Mutations in an antibody Fv against ferredoxin

Target, ferredoxin: MGKYKLEHDRPNCIGCGACAAVCPEFWEMVEDGKSDIKGAPTRSDHWQEAEFDEKDFEGNKEAADACPVNVIHITNKETGEKVI

Starting Fv, numbered sequentially along each chain: VH: DVQLQESGPSLVKPSQTLSLTCSVTGDTIGINAWSWIRKFPGNRLEYMGYVTAKDITNYNPSLKSRISITRDTSKNQYYLDLNSVTTEDTATYYCANGPLDYWGQGTLVTVSA VL: DIVLTQSPATLSVTPGNSVSLSCRASQSIISVLHWYQQKSHESPRLLIKYASQSMSGIPSRFRGRGRGTRFRLSINSVETEDFGMYFCQQTFRGSWTFGGGTKLEIK

Backbone model:
Amino acid sequence: MGKYKLEHDRPNCIGCGACAAVCPEFWEMVEDGKSDIKGAPTRSDHWQEAEFDEKDFEGNKEAADACPVNVIHITNKETGEKVI
Amino acid sequence: DVQLQESGPSLVKPSQTLSLTCSVTGDTIGINAWSWIRKFPGNRLEYMGYVTAKDITNYNPSLKSRISITRDTSKNQYYLDLNSVTTEDTATYYCANGPLDYWGQGTLVTVSA
Amino acid sequence: DIVLTQSPATLSVTPGNSVSLSCRASQSIISVLHWYQQKSHESPRLLIKYASQSMSGIPSRFRGRGRGTRFRLSINSVETEDFGMYFCQQTFRGSWTFGGGTKLEIK
């Protein structure tokens, strides 16, 4: 069970590639030109969701910061804080 | 095959609004992002902005007060409005999909009195 | 904004020879750089994504490489249909920007 929740508003992804460049362990570009969180299930609203621990915080935070449309969100599950 | 086609006036007077339409065939605009780009005389390209599947827009800051990109999913079209044009807005305007791997043919718009 | 500086501005080459086009970023864009070709009276055509990933249908003589701030597009054995403008573009951060272009012309 990861300390952080990672969410991707995939419908609004524009395919810039920045997230996959800064955090390739979690992010990849796929055939429709958008990014995926690797291995993450797709929700009924077409968002993707995964969890990660503190060791991956810097990489995923950098991916979210690089997103020009701000479609990557991180929540601290222990505190409820929306980091981004 | 995805095809994009720009349409609109080829001549616009200074201070008017430049309005262009992009008609898309071979794909539905309701599920992707769509872009406008322009090429100035002298071969300089400028990315103008995009609109996403949820009507989220992002505009080049140099144009932000003057630009509007909208869409009509029922017509499979999206639009560029550029307000208060000057002769410096003379360019060839292209529509393209979000990742810029499909482009329209381009339409030259001249801004002249 | 991230500035992309392309050099040379013009590159004259005899068909059959190989060339290399340069694009330098004002700050690291890791590998989030793309190359376009634009021939006279045509729209830009995406050749290479993410520094080195060739698009489907692009001849193998086109090869991209680079990471960080320095990128190159190589064209081995230039053919007559290759003449035209070449632009690099970054989509890593801020407003997306294009380089000023390199004109590839016949010597």
């Amino acid at each position: 069970m990861g300390k952080y929740k990672l969410e991707h508003d995939r419908p609004n992804c524009i395919g810039c590639g920045a997230c996959a460049a800064v955090c390739p362990e979690f992010w990849e570009m796929v055939e429709d030109g958008k990014s995926d969180i690797k291995g993450a299930p797709t929700r009924s609203d077409h968002w993707q969701e995964a969890e990660f621990d503190e060791k991956d915080f810097e990489g995923n935070k950098e991916a979210a910061d690089a997103c020009p449309v701000n479609v990557i969100h991180i929540t601290n599950k222990e505190t409820g804080e929306k980091v981004i | 095959d995805v095809q994009l086609q720009e349409s609109g006036p080829s001549l616009v007077k200074p201070s008017q609004t430049l309005s262009l339409t992009c008609s898309v065939t071979g794909d539905t605009i309701g599920i992707n992002a769509w872009s406008w780009i322009r090429k100035f005389p002298g071969n300089r390209l400028e990315y103008m902005g995009y609109v996403t599947a949820k009507d989220i827009t992002n505009y080049n800051p140099s144009l932000k007060s003057r630009i509007s990109i909208t869409r009509d999913t029922s017509k499979n079209q999206y639009y560029l409005d550029l307000n208060s044009v000057t002769t410096e807005d003379t360019a060839t305007y292209y529509c393209a999909n979000g990742p810029l791997d499909y482009w329209g043919q381009g339409t030259l718009v001249t801004v002249s009195a | 904004d991230i500035v992309l500086t392309q050099s040379p501005a013009t590159l004259s080459v005899t068909p059959g020879n190989s060339v290399s086009l340069s694009c330098r970023a004002s700050q690291s864009i890791i590998s989030v750089l793309h190359w376009y070709q634009q021939k006279s009276h045509e729209s830009p055509r995406l050749l290479i994504k993410y520094a080195s990933q060739s698009m489907s249908g692009i001849p193998s003589r086109f090869r991209g490489r680079g990471r960080g701030t320095r990128f190159r597009l190589s064209i081995n054995s230039v053919e007559t249909e290759d003449f035209g403008m070449y632009f690099c573009q970054q989509t890593f951060r801020g407003s997306w920007t294009f380089g000023g272009g390199t004109k590839l012309e016949i010597k």

All structures and effects described here come from computational prediction rather than measurement.

Mutant 1 combines heavy-chain p.Tyr50Met and p.Lys54Tyr with light-chain p.Val32Tyr. Tyr50 packs on target Ile14 and Val69, Lys54 makes a backbone hydrogen bond with target Asn12, and Val32 touches target Gly17. Predicted affinity falls sharply relative to the starting design, which remains the incumbent. No reliable pose emerges, though tyrosine may be too bulky beside target Gly17.

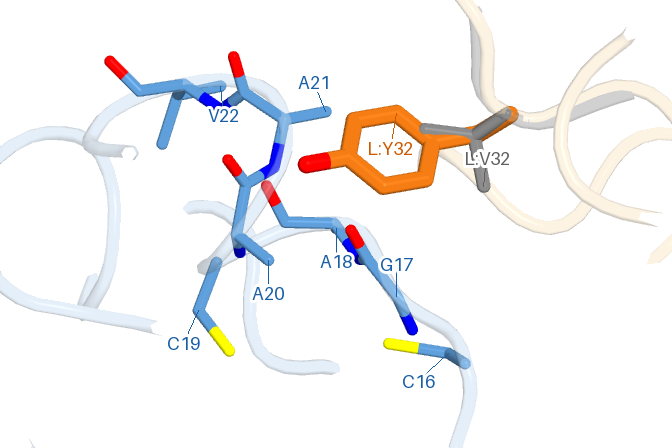
Light-chain p.Val32Tyr overlaid near target Cys16 to Val22, with the old side chain gray, the new one orange and the target blue. In every panel, a dashed line is a polar contact in that particular model; only those that persist from model to model count as bonds in the text.

Mutant 2 carries heavy-chain p.Lys54Tyr and p.Asn58Arg with light-chain p.Tyr50Asn. Lys54 contacts target Asn12, Asn58 grazes target Pro68, and Tyr50 hydrogen-bonds to target Gly15's backbone while covering Gly17 and Met29. So edited, the Fv is expected to bind far less strongly. Its pose is uncertain, but asparagine probably cannot replace the ring's packing.

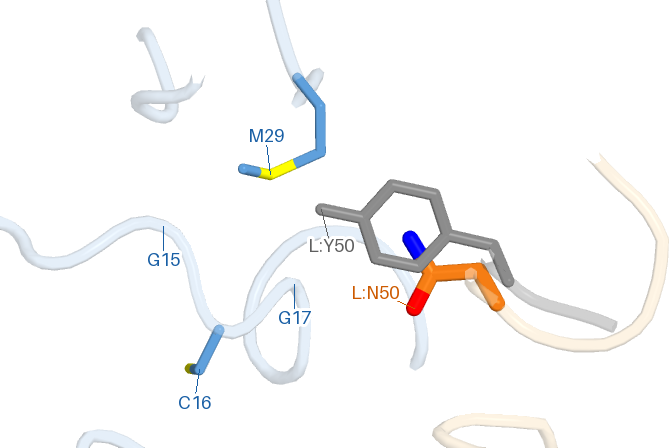
Light-chain p.Tyr50Asn overlaid near target Gly15, Gly17 and Met29.

Mutant 3 pairs heavy-chain p.Gly98Ile in CDR-H3 with light-chain p.Val32Leu and p.Phe92Tyr. Gly98 brushes target Ile14, Val32 meets target Gly17, and Phe92 lies on target Ala18 and Val22. Introducing these gives a large predicted improvement, and all three enter the incumbent. The pose shifts: Ile98 packs on target Ile14 and Cys16, Leu32 on target Ala18, Val22 and Ala66, and Tyr92 on target Ala66. Heavy-chain Asn32 gains contacts, while light-chain Thr91 loses a hydrogen bond. Greater nonpolar burial plausibly explains the gain.

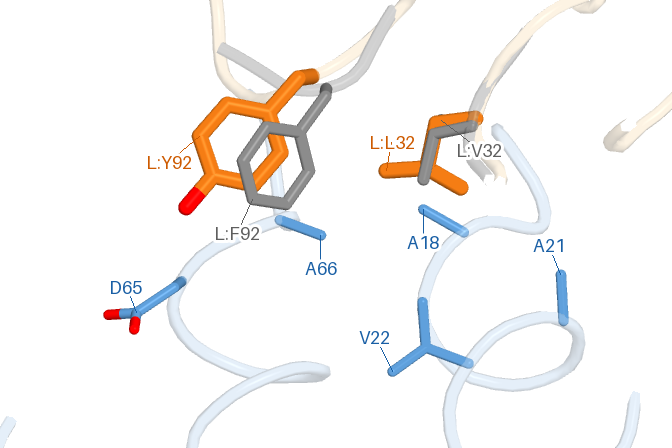
Light-chain p.Val32Leu and p.Phe92Tyr overlaid near target Ala18, Val22 and Ala66.

Mutant 4 carries heavy-chain p.Ile98Tyr and p.Pro99Ser with light-chain p.Leu32Gly. Ile98 and Pro99 share target Cys16, Ile98 also meets target Ile14, and Leu32 covers target Ala18, Val22 and Ala66. The predicted consequence is greatly weakened binding. No pose is dependable; serine and glycine remove nonpolar surface, and tyrosine may crowd the target loop.

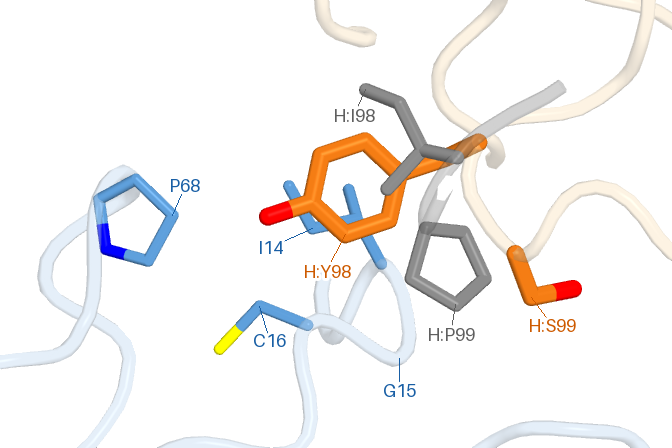
Heavy-chain p.Ile98Tyr and p.Pro99Ser near target Ile14, Cys16 and Pro68.

Mutant 5 joins heavy-chain p.Lys54Leu and light-chain p.Thr91Ile. Lys54 now rests on target Pro11, and Thr91 skims target Ala66. Computed affinity falls relative to the incumbent. Leu54 touches target Pro11 and Asn12, and Ile91 makes only glancing contacts. Heavy-chain Asn32 loses its hold on target Ile14, Asp32 and Lys34, which may outweigh the added packing.

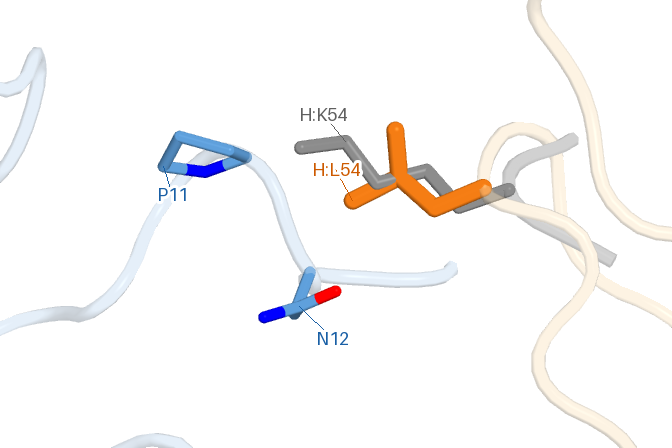
Heavy-chain p.Lys54Leu beside target Pro11 and Asn12.

Mutant 6 makes heavy-chain p.Asn32Leu, p.Thr52Phe and p.Pro99Val. Asn32 touches target Ile14 and Lys34 and hydrogen-bonds to target Asp32's backbone; Thr52 meets target Ile14, and Pro99 target Cys16. With these mutations the Fv is predicted to bind more strongly, and all three are kept. Leu32 packs on target Ile14, Gly33 and Lys34, Phe52 spans target Asn12 to Ile14, and Val99 retains target Cys16. Heavy-chain Ala33 gains a backbone-to-backbone hydrogen bond with target Ile14. Closer enclosure of this loop seems to outweigh some lost light-chain contacts.

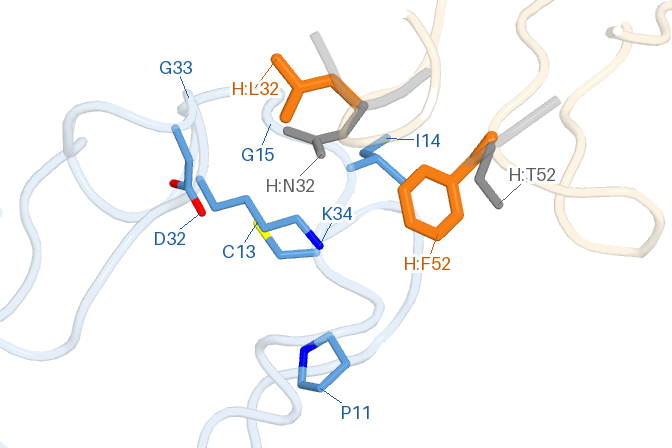
Heavy-chain p.Asn32Leu and p.Thr52Phe near target Cys13, Ile14, Gly33 and Lys34.

Mutant 7 applies the heavy-chain reversions p.Phe52Thr and p.Ile98Gly. Phe52 covers target Asn12 to Ile14, and Ile98 target Ile14 and Gly15. Introducing them brings a steep decline in predicted binding. Thr52 reaches only target Ile14, Gly98 makes no lasting contact, and heavy-chain Ala33 loses its hydrogen bond. Together, the larger side chains appear to seat the loop.

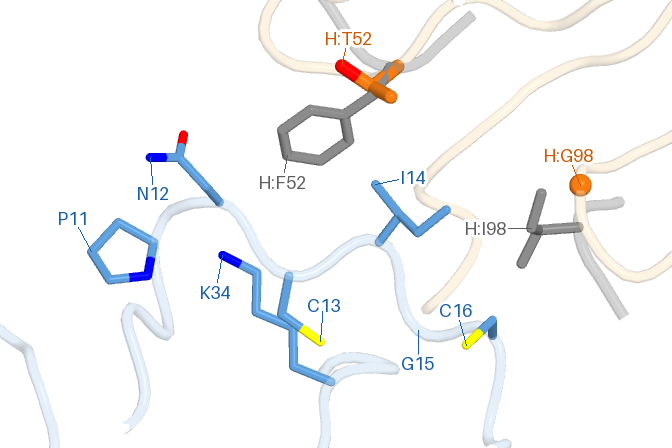
Heavy-chain p.Phe52Thr and p.Ile98Gly around target Asn12 to Cys16.

Mutant 8 changes the same pair, which flanks target Ile14, by heavy-chain p.Phe52Val and p.Ile98Tyr. The modelled consequence is much weaker binding, without a trustworthy pose. Both mutants containing Tyr98 fare badly, hinting at a poor fit for the ring, though it is never tested alone.

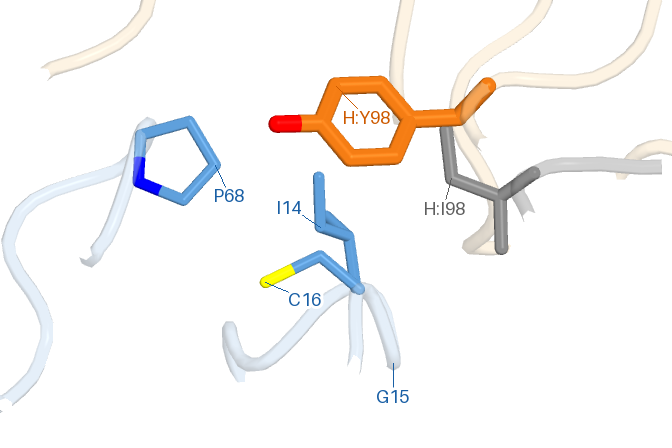
Heavy-chain p.Ile98Tyr near target Ile14, Gly15 and Cys16.

Mutant 9 carries light-chain p.Ser31Ile and p.Thr91Asn. Ser31 lightly touches target Ala21 and Val22, and Thr91 target Ala66. Predicted affinity rises, and this mutant becomes the incumbent. Ile31 packs on target Ala21, while Asn91 stays marginal. Separately, heavy-chain Ile31 gains contact with target Asp32 and a backbone hydrogen bond with target Lys34. Isoleucine plausibly suits the nonpolar helix face better than serine, but neither mutation is isolated.

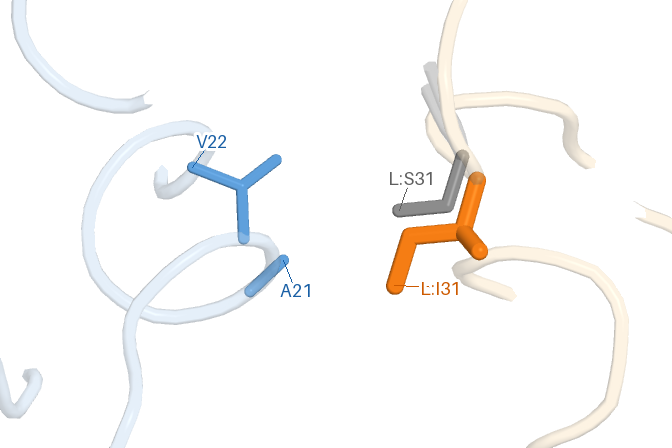
Light-chain p.Ser31Ile beside target Ala21 and Val22.

Mutant 10 combines heavy-chain p.Ala33Asn with light-chain p.Leu32Asp and p.Tyr92Val. Ala33 packs on and hydrogen-bonds to target Ile14, Leu32 covers target Ala18 and Val22, and Tyr92 meets target Ala66. This Fv is expected to bind much less strongly. No pose is well supported, but placing polar or charged groups against nonpolar patches is probably costly.

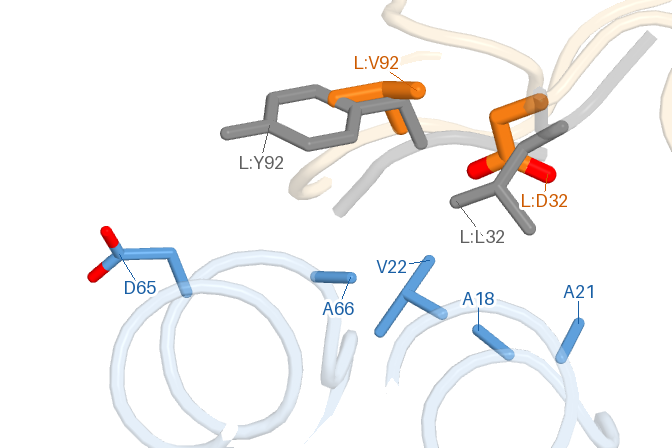
Light-chain p.Leu32Asp and p.Tyr92Val overlaid near target Ala18, Val22 and Ala66.

Mutant 11 has heavy-chain p.Phe52Ile with light-chain p.Ile31Met and p.Asn91Phe. Phe52 spans target Asn12 to Ile14, Ile31 sits on target Ala21, and Asn91 grazes target Cys16, Ala18 and Ala66. Introducing these produces a large predicted decline. Met31 adds target Val22 and Phe91 remains marginal, but Ile52 keeps only target Ile14, and heavy-chain Ile31 disengages. The ring's breadth at position 52 may matter more than hydrophobicity alone.

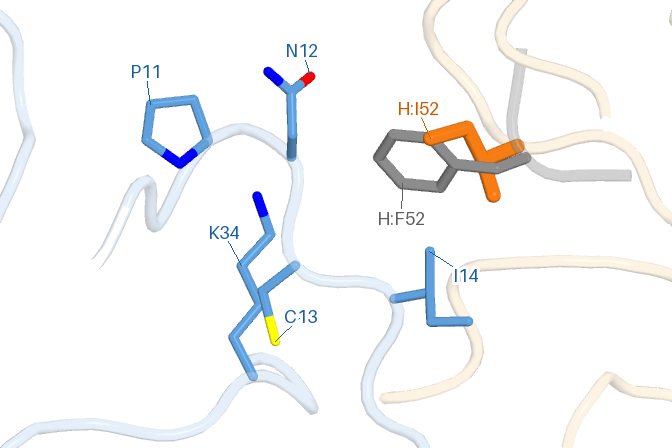
Heavy-chain p.Phe52Ile near target Asn12, Cys13 and Ile14.

Mutant 12 carries heavy-chain p.Tyr50Trp and p.Phe52Arg with light-chain p.Tyr50Arg. Both heavy-chain rings meet target Ile14; light-chain Tyr50 packs on target Ala21 and hydrogen-bonds to target Gly17's backbone. The computed consequence is severely weakened binding. The pose is unresolved, but the arginines likely bring charge to largely uncharged surfaces.

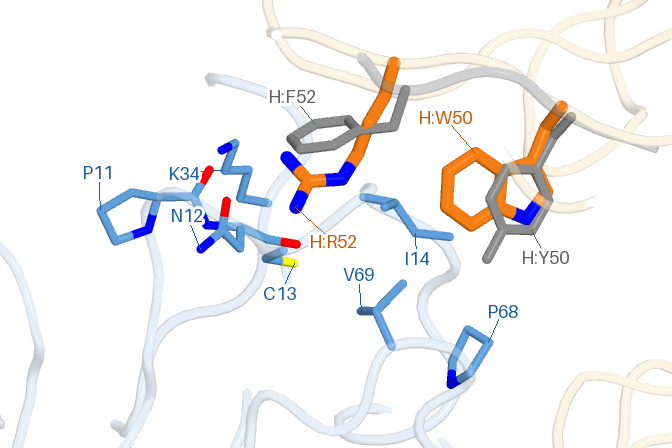
Heavy-chain p.Tyr50Trp and p.Phe52Arg overlaid near target Asn12, Ile14 and Val69.

Mutant 13 reverts three positions through heavy-chain p.Phe52Thr and p.Ile98Gly and light-chain p.Leu32Val. Phe52 and Ile98 together cover target Asn12 to Cys16, and Leu32 covers target Ala18 and Val22. Predicted affinity falls far below the incumbent's. Thr52 only brushes target Ile14, Gly98 holds nothing steadily, and Val32 meets target Ala66 instead. As in mutant 7, the smaller side chains seem to leave the loop poorly covered.

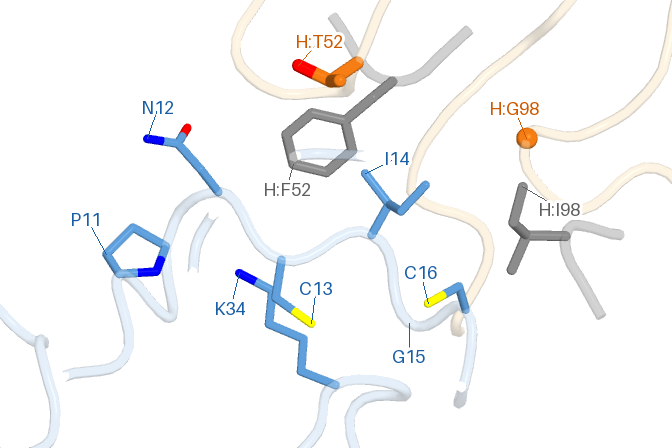
Heavy-chain p.Phe52Thr and p.Ile98Gly with target Asn12 to Cys16 and Lys34.

Mutant 14 joins heavy-chain p.Tyr50Asn with light-chain p.Ile30Thr and p.Arg93Met. Tyr50 packs on target Ile14, and Ile30 on target Val22 and Glu62. Arg93 forms a salt bridge with target Asp65 and hydrogen-bonds to the backbones of target Asp65 and Ala66. So changed, the Fv is predicted to bind far less strongly. Asn50 scarcely reaches target Ile14, Thr30 loses target Val22, and Met93 keeps only the backbone bond to target Ala66. Lost packing and lost charge pairing could both contribute.

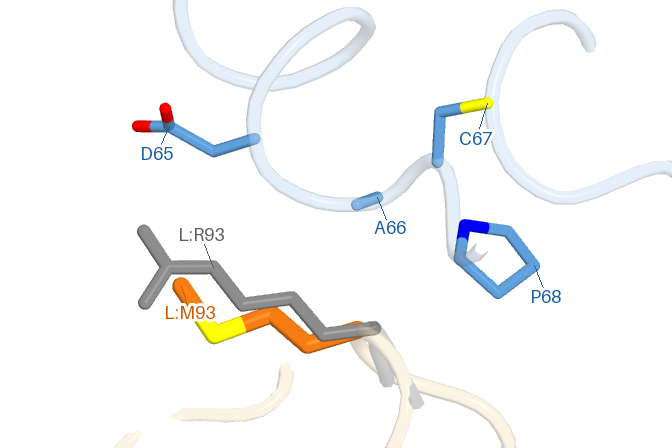
Light-chain p.Arg93Met beside target Asp65 and Ala66.

Mutant 15 makes heavy-chain p.Lys54Glu and p.Ile56Asn in CDR-H2. Lys54 now has no consistent target contact, and Ile56 grazes target Asn12. Introducing them causes essentially no shift in predicted binding, and the incumbent stays. Neither new residue engages the target steadily, suggesting peripheral positions. Heavy-chain Ile31 loses its Lys34 hydrogen bond and Phe52 its Cys13 contact on the target, so these may be dispensable.

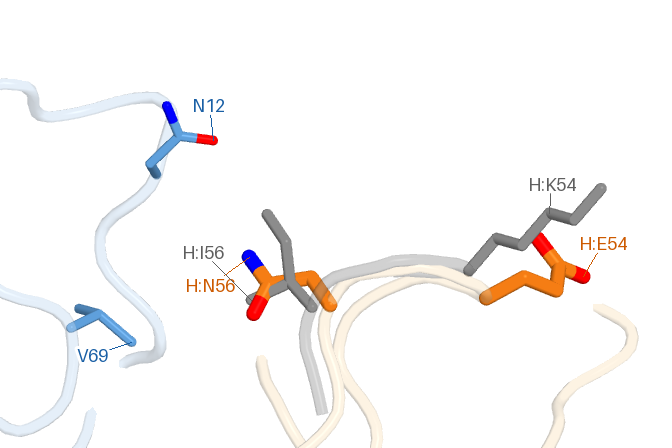
Heavy-chain p.Lys54Glu and p.Ile56Asn near target Asn12 and Val69.

The best design is mutant 9, which accumulates the mutations of mutants 3, 6 and 9. It has a confidently modelled interface and is predicted to bind far better than the start.

Final sequence: VH: DVQLQESGPSLVKPSQTLSLTCSVTGDTIGILAWSWIRKFPGNRLEYMGYVFAKDITNYNPSLKSRISITRDTSKNQYYLDLNSVTTEDTATYYCANIVLDYWGQGTLVTVSA VL: DIVLTQSPATLSVTPGNSVSLSCRASQSIIILLHWYQQKSHESPRLLIKYASQSMSGIPSRFRGRGRGTRFRLSINSVETEDFGMYFCQQNYRGSWTFGGGTKLEIK

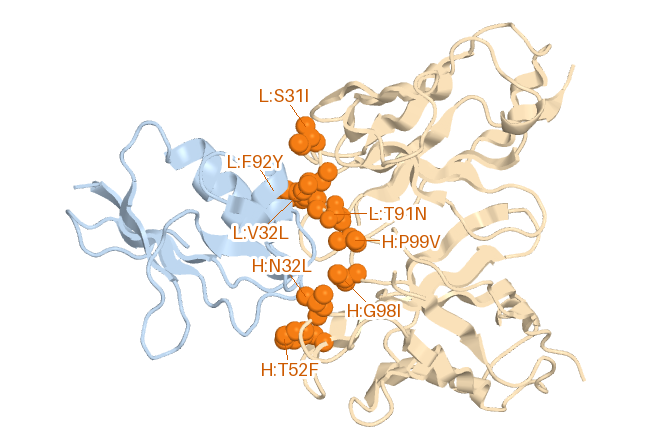
The final complex, with the target pale blue, the Fv pale orange and side chains differing from the start as orange spheres.

The predictions favor nonpolar enclosure of the target's Asn12 to Cys16 loop. On the heavy chain, this means aromatic Tyr50 and Phe52, small Ala33, and aliphatic Ile98 and Val99, with Leu32 beside target Gly33. On the light chain, Ile30, Ile31 and Leu32 supply aliphatic cover for the helix face at target Ala18, Ala21 and Val22. Light-chain Tyr50 adds a ring and a hydrogen bond to target Gly17's backbone, while Tyr92 covers target Ala66 and Trp96 covers target Cys16 and Pro68. Positive charge appears to belong at the acidic edge, where light-chain Arg93 and framework Arg67 pair with target Asp65 and Glu62.

The predictions disfavor mutants that shrink the central side chains, put charge on the nonpolar patches, or place tyrosine at heavy-chain 98 or light-chain 32. Heavy-chain 54 and 56 look tolerant of polar replacements in the final pose. Because every mutant changes several residues, each single-position preference remains an inference.